Engineer: The target is MobA-like NTP transferase domain-containing protein.

Target sequence: MDIIPILLLAAGQSRRMGGADKLMQEIDGMPLLRRTALRAIPVAPVIAALPPAPHPRHGALVGLTLDIVEVPDAAEGMNASLRRAVAALPPEAPAAMILLADLPDLTESDLNTVRRAVDFSQKNLIWRGATEDGQPGHPVVFHRCLFPQLLALRGDQGAQPLVRDHADRVALVPLPGQHARTDLDTPEAWADWRARQQ

Starting nanobody: EVQLVESGGGLVQPGGSLTLSCAASGSTFIYFDTAWYRQAPGKKRELVAGIMYGMGDFYMDSVKGRFTISRDNAKNSVYLQMNSLRAEDTAVYYCTAINARRRLPGAGFYWGQGTLVTVSS

Here is the predicted structure of the unmutated complex.
Amino acid sequence: MDIIPILLLAAGQSRRMGGADKLMQEIDGMPLLRRTALRAIPVAPVIAALPPAPHPRHGALVGLTLDIVEVPDAAEGMNASLRRAVAALPPEAPAAMILLADLPDLTESDLNTVRRAVDFSQKNLIWRGATEDGQPGHPVVFHRCLFPQLLALRGDQGAQPLVRDHADRVALVPLPGQHARTDLDTPEAWADWRARQQ
Amino acid sequence: EVQLVESGGGLVQPGGSLTLSCAASGSTFIYFDTAWYRQAPGKKRELVAGIMYGMGDFYMDSVKGRFTISRDNAKNSVYLQMNSLRAEDTAVYYCTAINARRRLPGAGFYWGQGTLVTVSS
């Protein structure tokens, strides 16, 4: 089975959290960032994109077996983090899985489901998680042929323009419920999510 | 360090055929991902087809079944055979190369200067 590294994007600012760092908020005593990393590590090699040290997010990943890439230009937008993470991929990586750190419902099983759906003998160049009813979401896997275009992205839209340009080559991979789209960007989103865990 | 020179473009009628060539100098292609892009007037540059080291070839839907990419390692060249050409295939075609055996900043992303293909009656 081909090894598809996971690029864990965690260098972005938490602008909608009123000064609080969303990735350092805790679920059962564990920062969200660490929780996400622990779910990814069993699936594939992980490269985490973080703000430069010193930064609290580095402490969240202490003792984990993964690589860290610092993103000093993260304030330019999401695509700075993406470019630096892609540039850190090992040689000959056939694809890369983009994982955002603020999706609390994505499980190790969900990540494996998307990874196993990757098939280089078919026409698809992008594989992305979807909700149970077919809405596109996360994670997103990009074939290596698209890495040059990922390195060219600028701004704050992430890889969405590239996905749109290759819409006829996207495979949607259904995941349970809303796992592929549930994110924690605001204090209200956090409160709603915690209420659902009760 | 790697130079790519495209050739073989020209004027052709709809339904016709052309073969584009891309010759590399400065390094061998053996470990490179190679691809063709095209850019029509007023449009964004788009991926057409490629041969990826260790992974085989691929084609975009718009050209699958009509175009064939191939590589001759002895001549350090990549070819794009274009059959059943249509007006929408009119574009400048660019050959690209990237060393799959190196990390991406050092792998380079090499482009040729392009060759024009015009499909018109």
């Amino acid at each position: 089975m081909d090894i598809i590294p996971i690029l864990l994007l965690a260098a972005g600012q938490s602008r909608r959290m009123g000064g609080a760092d969303k990735l350092m908020q805790e679920i059962d005593g564990m920062p969200l960032l660490r929780r996400t990393a622990l779910r990814a590590i069993p699936v594939a090699p992980v490269i985490a994109a973080l703000p430069p040290a010193p930064h609290p997010r580095h402490g969240a990943l202490v003792g984990l077996t993964l690589d860290i890439v610092e993103v000093p230009d993260a304030a330019e937008g999401m695509n700075a983090s993406l470019r630096r993470a892609v540039a850190a991929l090992p040689p000959e990586a056939p694809a890369a899985m983009i994982l955002l750190a603020d999706l609390p419902d994505l499980t190790e099983s969900d990540l494996n489901t998307v990874r196993r759906a990757v098939d280089f003998s078919q026409k698809n160049l992008i594989w992305r998680g979807a909700t149970e009813d077919g809405q596109p979401g996360h994670p997103v896997v990009f074939h290596r042929c698209l890495f040059p275009q990922l390195l060219a992205l600028r701004g704050d839209q992430g890889a969405q323009p590239l996905v749109r340009d290759h819409a006829d080559r996207v495979a949607l991979v259904p995941l349970p419920g809303q796992h592929a789209r549930t994110d924690l960007d605001t204090p209200e989103a956090w409160a709603d999510w915690r209420a659902r865990q009760q | 360090e790697v130079q790519l020179v495209e050739s073989g473009g020209g004027l052709v009628q709809p339904g016709g055929s052309l073969t584009l060539s891309c010759a590399a100098s400065g390094s061998t292609f053996i470990y490179f991902d190679t691809a063709w892009y095209r850019q029509a007037p007023g449009k964004k540059r788009e991926l057409v087809a490629g041969i990826m080291y260790g992974m085989g070839d691929f084609y975009m839907d718009s050209v699958k079944g009509r175009f064939t990419i191939s590589r001759d390692n002895a001549k350090n060249s990549v070819y794009l055979q274009m059959n059943s050409l249509r007006a929408e295939d009119t574009a400048v075609y660019y050959c690209t190369a990237i060393n799959a055996r190196r990390r991406l900043p050092g792998a380079g992303f090499y482009w040729g200067q392009g060759t024009l293909v015009t499909v018109s009656s």

Analyst: Every verdict on binding is a prediction from a modelled interface, so structures and outcomes alike are computed, not measured.

Engineer: The first trial is Ala100→Gln in the binder's CDR3, numbering sequentially along each chain. What happens?

Analyst: It is predicted to weaken binding. Ala100 forms a backbone-to-backbone hydrogen bond with target Glu92, and with glutamine there the binder cannot be placed reliably. A long polar side chain may be hard to fit where the backbones come so close. The starting design remains the current lead.

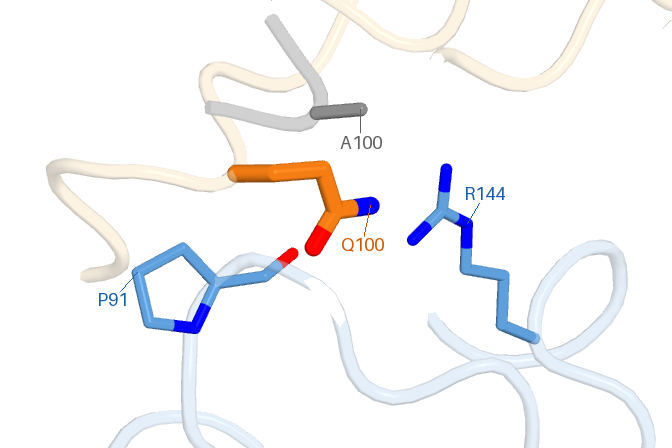
Ala100→Gln near target Pro91 and Arg144, with the old side chain gray, the new one orange and target residues blue. These views use one predicted model apiece and draw its polar contacts as dashes; the text counts only contacts that most of the models share.

Engineer: What about Arg101→Tyr with Pro105→Trp, both in CDR3?

Analyst: The pair is predicted to bind far worse. In the current lead, Arg101 makes a salt bridge with target Glu92, and Pro105 rests on target Ala87. The variant has no dependable bound arrangement. Tyrosine lacks the positive charge, and tryptophan replaces a small, loop-stiffening ring with a bulky one, so either could be responsible. Neither is kept.

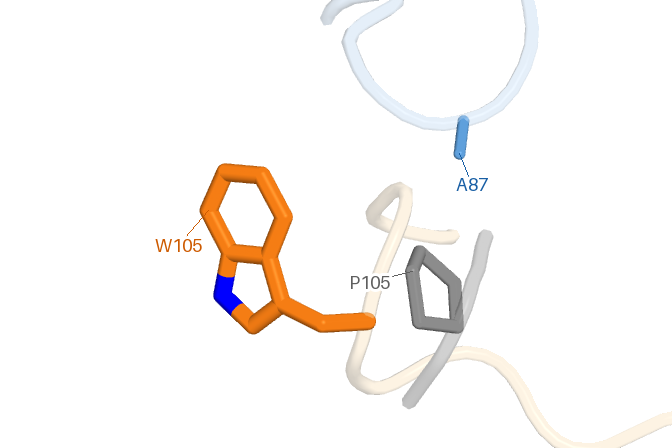
Pro105→Trp beside target Ala87, with the variant laid onto the earlier design's pose.

Engineer: How does Gly106→Leu in CDR3 fare?

Analyst: It is predicted to strengthen binding greatly. Glycine has no lasting contact, whereas leucine lies against Arg83, Arg84 and Ala87 on a target helix. Arginine's charged tip sits on a hydrocarbon stem, so these residues plausibly offer a nonpolar surface for leucine to cover. That seems to outweigh the packing lost between binder Tyr53 and target Glu92, and between binder Asp61 and target Asp168. This becomes the current lead.

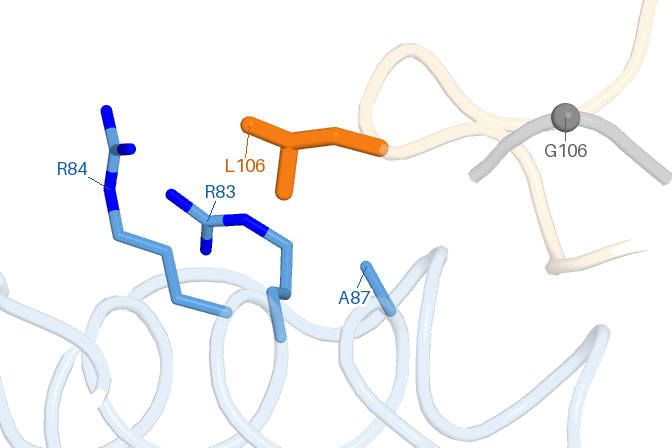
Gly106→Leu with target Arg83, Arg84 and Ala87, the old binder laid onto the new pose.

Engineer: And Met55→Gly in CDR2?

Analyst: The predicted effect is strongly negative. Met55 nestles among target Pro94, Phe120, His143 and Arg144, and the glycine variant finds no convincing placement. Removing the side chain probably leaves that hollow empty and may also loosen the loop. Methionine stays.

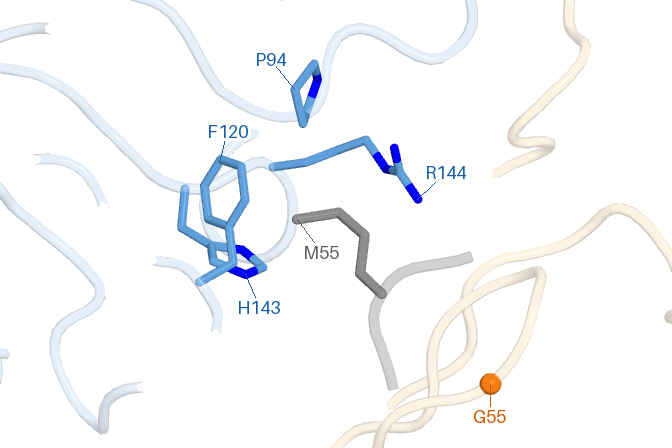
Met55→Gly among target Pro94, Phe120, His143 and Arg144, with the variant overlaid on the earlier pose.

Engineer: What does Phe109→Asp do in CDR3?

Analyst: It is predicted to impair binding severely. Phe109 covers Pro148 and Leu151 on a target helix, while with aspartate the binding geometry is uncertain. A short charged group is costly to strip of water and likely suits this nonpolar patch poorly. The current lead is unchanged.

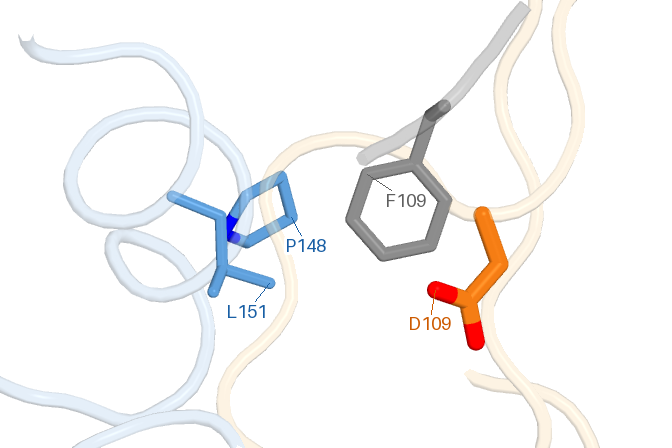
Phe109→Asp beside target Pro148 and Leu151, with the variant overlaid on the earlier pose.

Engineer: Next is Met52→Leu in CDR2.

Analyst: That variant is predicted to bind much worse. Met52 lies against target Arg144 and Cys145, and the leucine version yields no trustworthy complex. Both side chains are hydrophobic, so shape may be the issue: methionine is slender and flexible, whereas leucine is shorter and branched. Met52 is retained.

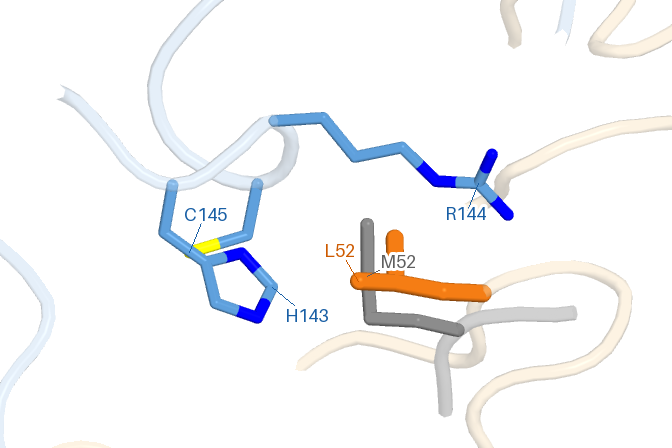
Met52→Leu near target His143, Arg144 and Cys145.

Engineer: How about Ile98→Phe in CDR3?

Analyst: It is predicted to improve binding. Ile98 touches target Pro148, yet phenylalanine has no consistent target contact. Elsewhere, binder Arg103 picks up a hydrogen bond to the backbone of target Leu89, also seen in the starting design. The ring might help position the loop, but its own contacts do not explain the gain. Phe98 joins Leu106 in the current lead.

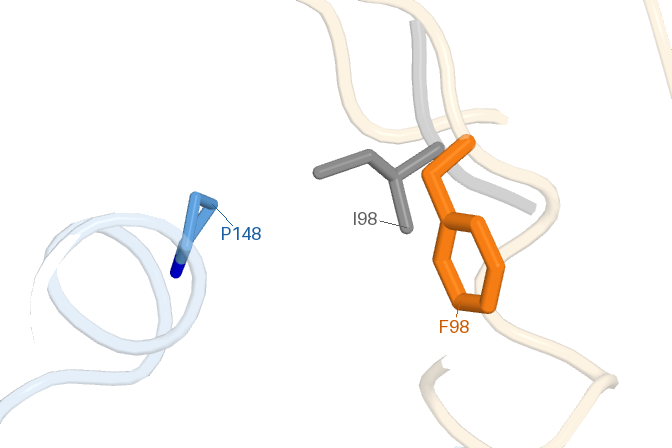
Ile98→Phe shown with target Pro148.

Engineer: What comes of Leu104→Phe in the same loop?

Analyst: Binding is predicted to weaken sharply. Leu104 sits against target Phe147 and Leu151, and with phenylalanine no reliable placement emerges. The site may suit leucine's compact shape better than a broad, rigid ring. Leucine stays.

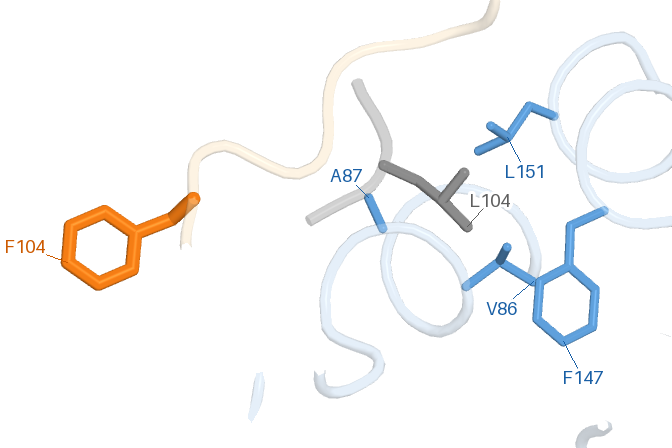
Leu104→Phe among target Val86, Ala87, Phe147 and Leu151, with the variant overlaid on the earlier pose.

Engineer: And if Leu104→Phe comes with Met55→Leu in CDR2?

Analyst: The predicted effect is again strongly negative. Leu55 keeps methionine's contacts with target Pro94, Phe120 and Arg144 but loses His143. Phe104 still meets target Phe147 and Leu151 and also reaches Arg144 and Pro148, so touching more residues need not mean fitting better. Because Leu104→Phe alone already does so poorly, the cost of Leu55 is unclear. Both are dropped.

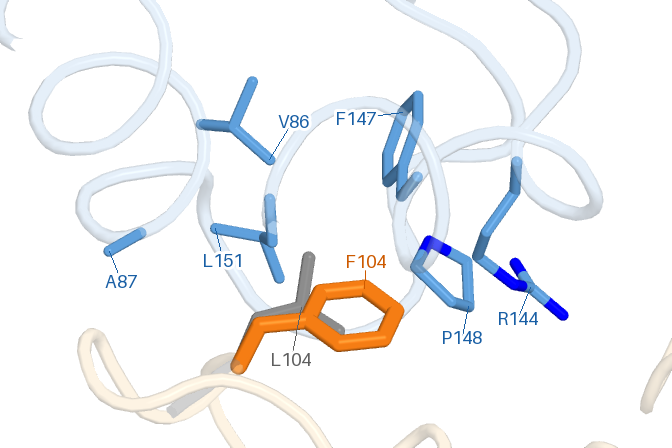
Leu104→Phe with target Val86, Ala87, Arg144, Phe147, Pro148 and Leu151.

Engineer: What about Ala100→Val with Pro105→Ser, both in CDR3?

Analyst: Predicted binding is about the same. Val100 keeps the backbone hydrogen bond to target Glu92 and adds packing against that residue, while Ser105, like proline, only grazes target Leu151. Nearby contacts shift: binder Leu104 trades target Leu151 for Leu89, and binder Leu106 trades target Arg83 and Arg84 for Leu151. The gains and losses may cancel, and the current lead stands.

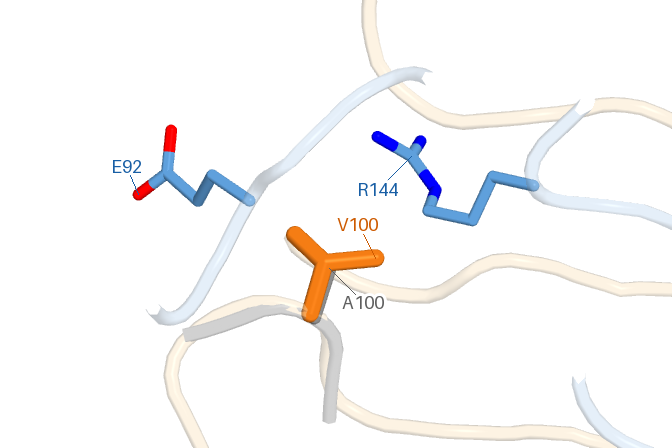
Ala100→Val beside target Glu92 and Arg144.

Engineer: The next trial pairs Gly56→Pro in CDR2 with Ala100→Val.

Analyst: This pair is predicted to bind better. Gly56 has no stable contact, but proline leans on target Phe120 and may also stiffen CDR2. Val100 preserves alanine's backbone hydrogen bond and presses against target Glu92 and Arg144. Its compact nonpolar side chain seems to fit where glutamine's does not. Neither substitution appears alone, so the credit cannot be divided, and both enter the current lead.

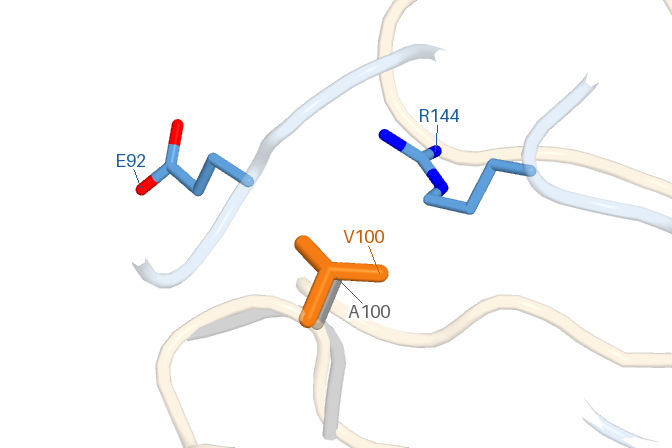
Ala100→Val shown with target Glu92 and Arg144.

Engineer: How do Thr28→Ser in CDR1 and Gly54→Arg in CDR2 fare together?

Analyst: They leave predicted binding essentially unchanged. Neither position engages the target consistently, before or after, which probably explains why even an added charge makes little difference. Neither is carried forward.

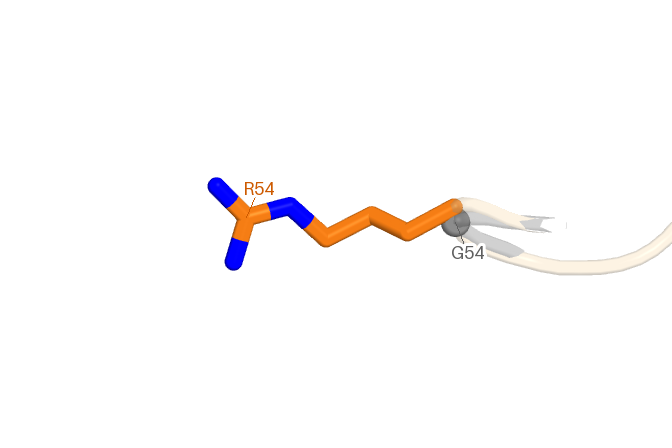
Gly54→Arg, with no target residue close enough to be drawn.

Engineer: What happens with Arg103→Gly in CDR3?

Analyst: It is predicted to impair binding greatly. Arg103 hydrogen-bonds to the backbone of target Ala88 and Leu89 and lies along Pro91, where a helix gives way to a loop. With glycine, the complex is no longer modelled with confidence. Helix ends like this expose carbonyl oxygens that suit arginine, so the substitution likely removes an anchor, besides making CDR3 floppier. Arg103 stays.

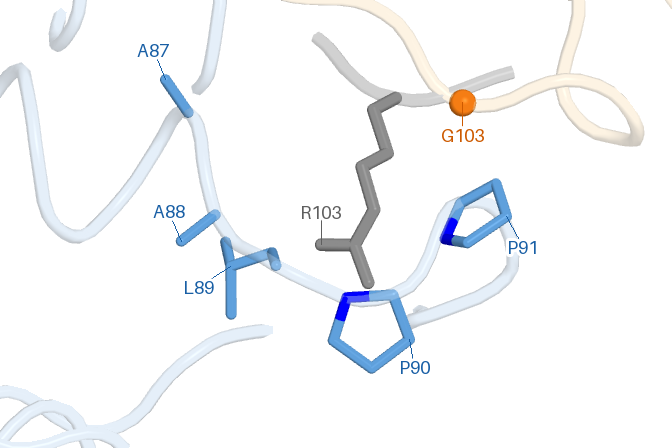
Arg103→Gly beside target Ala87, Ala88, Leu89, Pro90 and Pro91.

Engineer: And Thr34→Val in CDR1?

Analyst: The predicted effect is neutral. Neither threonine nor valine holds a contact with the target, and exchanging a hydroxyl for a methyl preserves the size and branching, so the interface presumably feels little. The current lead keeps Thr34.

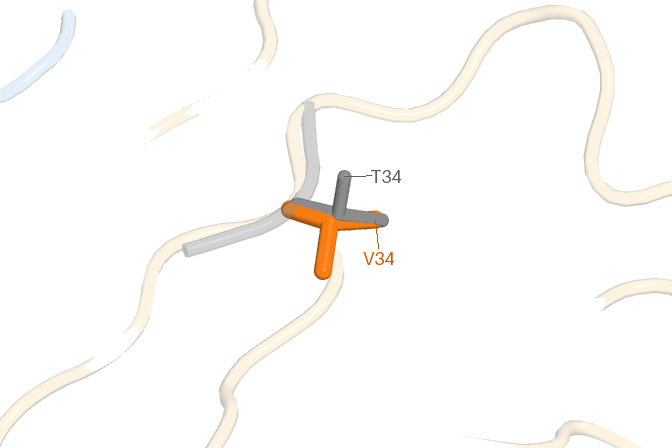
Thr34→Val, with no target residue near enough to appear.

Engineer: What about Met52→Gln in CDR2 with Ala107→Trp in CDR3?

Analyst: Together they are predicted to weaken binding drastically. In the current lead, Met52 rests on target Cys145 and Ala107 just brushes target Arg154. The variant's placement is too uncertain to assign contacts. A polar amide may be a poor partner for cysteine, and Met52→Leu already suggests a selective position, but tryptophan's bulk could also be to blame. Neither is adopted.

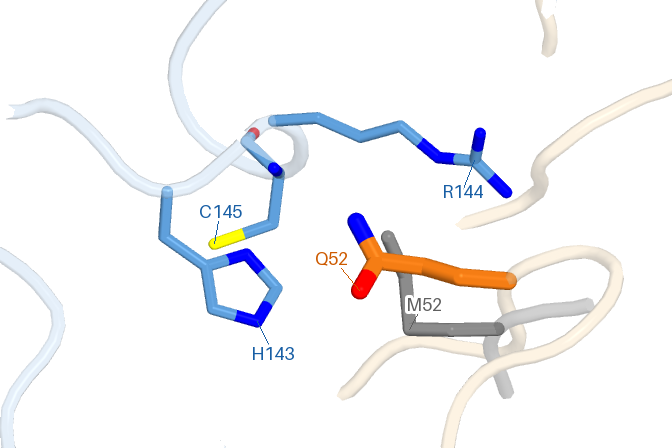
Met52→Gln near target His143, Arg144 and Cys145.

Engineer: How does Met55→Leu in CDR2 do with Arg103→Gly in CDR3?

Analyst: That design is predicted to bind far worse. Leu55 again holds target Pro94, Phe120 and Arg144 but misses His143. Gly103 loses the hydrogen bonds to target Ala88 and Leu89 and scarcely reaches Pro91, while binder Leu106 slips off target Arg83. Losing Arg103 is heavily penalized on its own, so this says little about Leu55. The current lead holds.

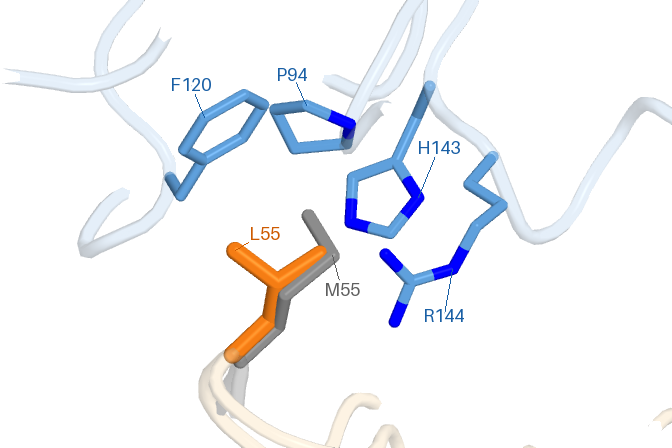
Met55→Leu among target Pro94, Phe120, His143 and Arg144.

Engineer: Which design is best overall?

Analyst: The one carrying Gly56→Pro, Ile98→Phe, Ala100→Val and Gly106→Leu. It is predicted to bind far better than the start, with a confidently modelled interface.

Final sequence: EVQLVESGGGLVQPGGSLTLSCAASGSTFIYFDTAWYRQAPGKKRELVAGIMYGMPDFYMDSVKGRFTISRDNAKNSVYLQMNSLRAEDTAVYYCTAFNVRRRLPLAGFYWGQGTLVTVSS

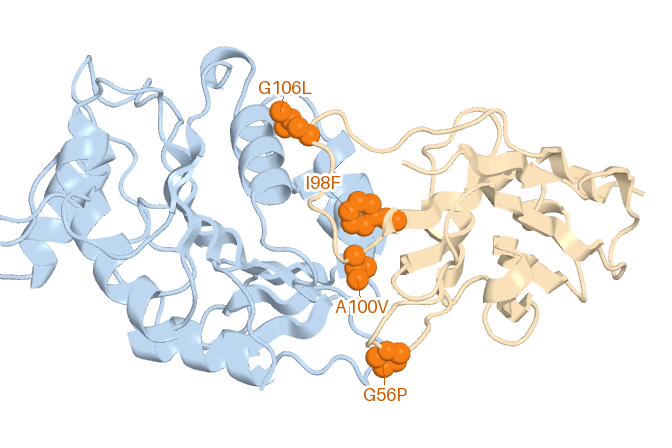
The whole final complex, with the target pale blue, the binder pale orange and side chains that differ from the start as orange spheres.

Engineer: What does this target want from a binder?

Analyst: The predictions favor well-fitted nonpolar side chains along the target's helices. In CDR3, that means Leu106 against target Arg83, Arg84 and Ala87, the largest predicted gain, along with Leu104 against target Val86, Phe147 and Leu151, and Phe109 over target Pro148 and Leu151. In CDR2, they favor flexible methionines: Met52 on target Cys145, and Met55 among target Pro94, Phe120, His143 and Arg144. Binder Pro56 and Val100 are favored as a pair, and Phe98 perhaps acts indirectly.

Among polar contacts, the best support is for binder Arg103 bonding to the backbone of target Ala88 and Leu89. Binder Asp33, Lys44, Asp61 and Arg101 form modelled salt bridges with target Arg144, Asp165, Arg169 and Glu92 respectively, though no trial isolates their value.

On the binder, the predictions argue against glycine at 55 or 103, aspartate at 109 and glutamine at 100. They also disfavor leucine at 52 and phenylalanine at 104, where a side chain appears to need a matching shape as well as hydrophobicity.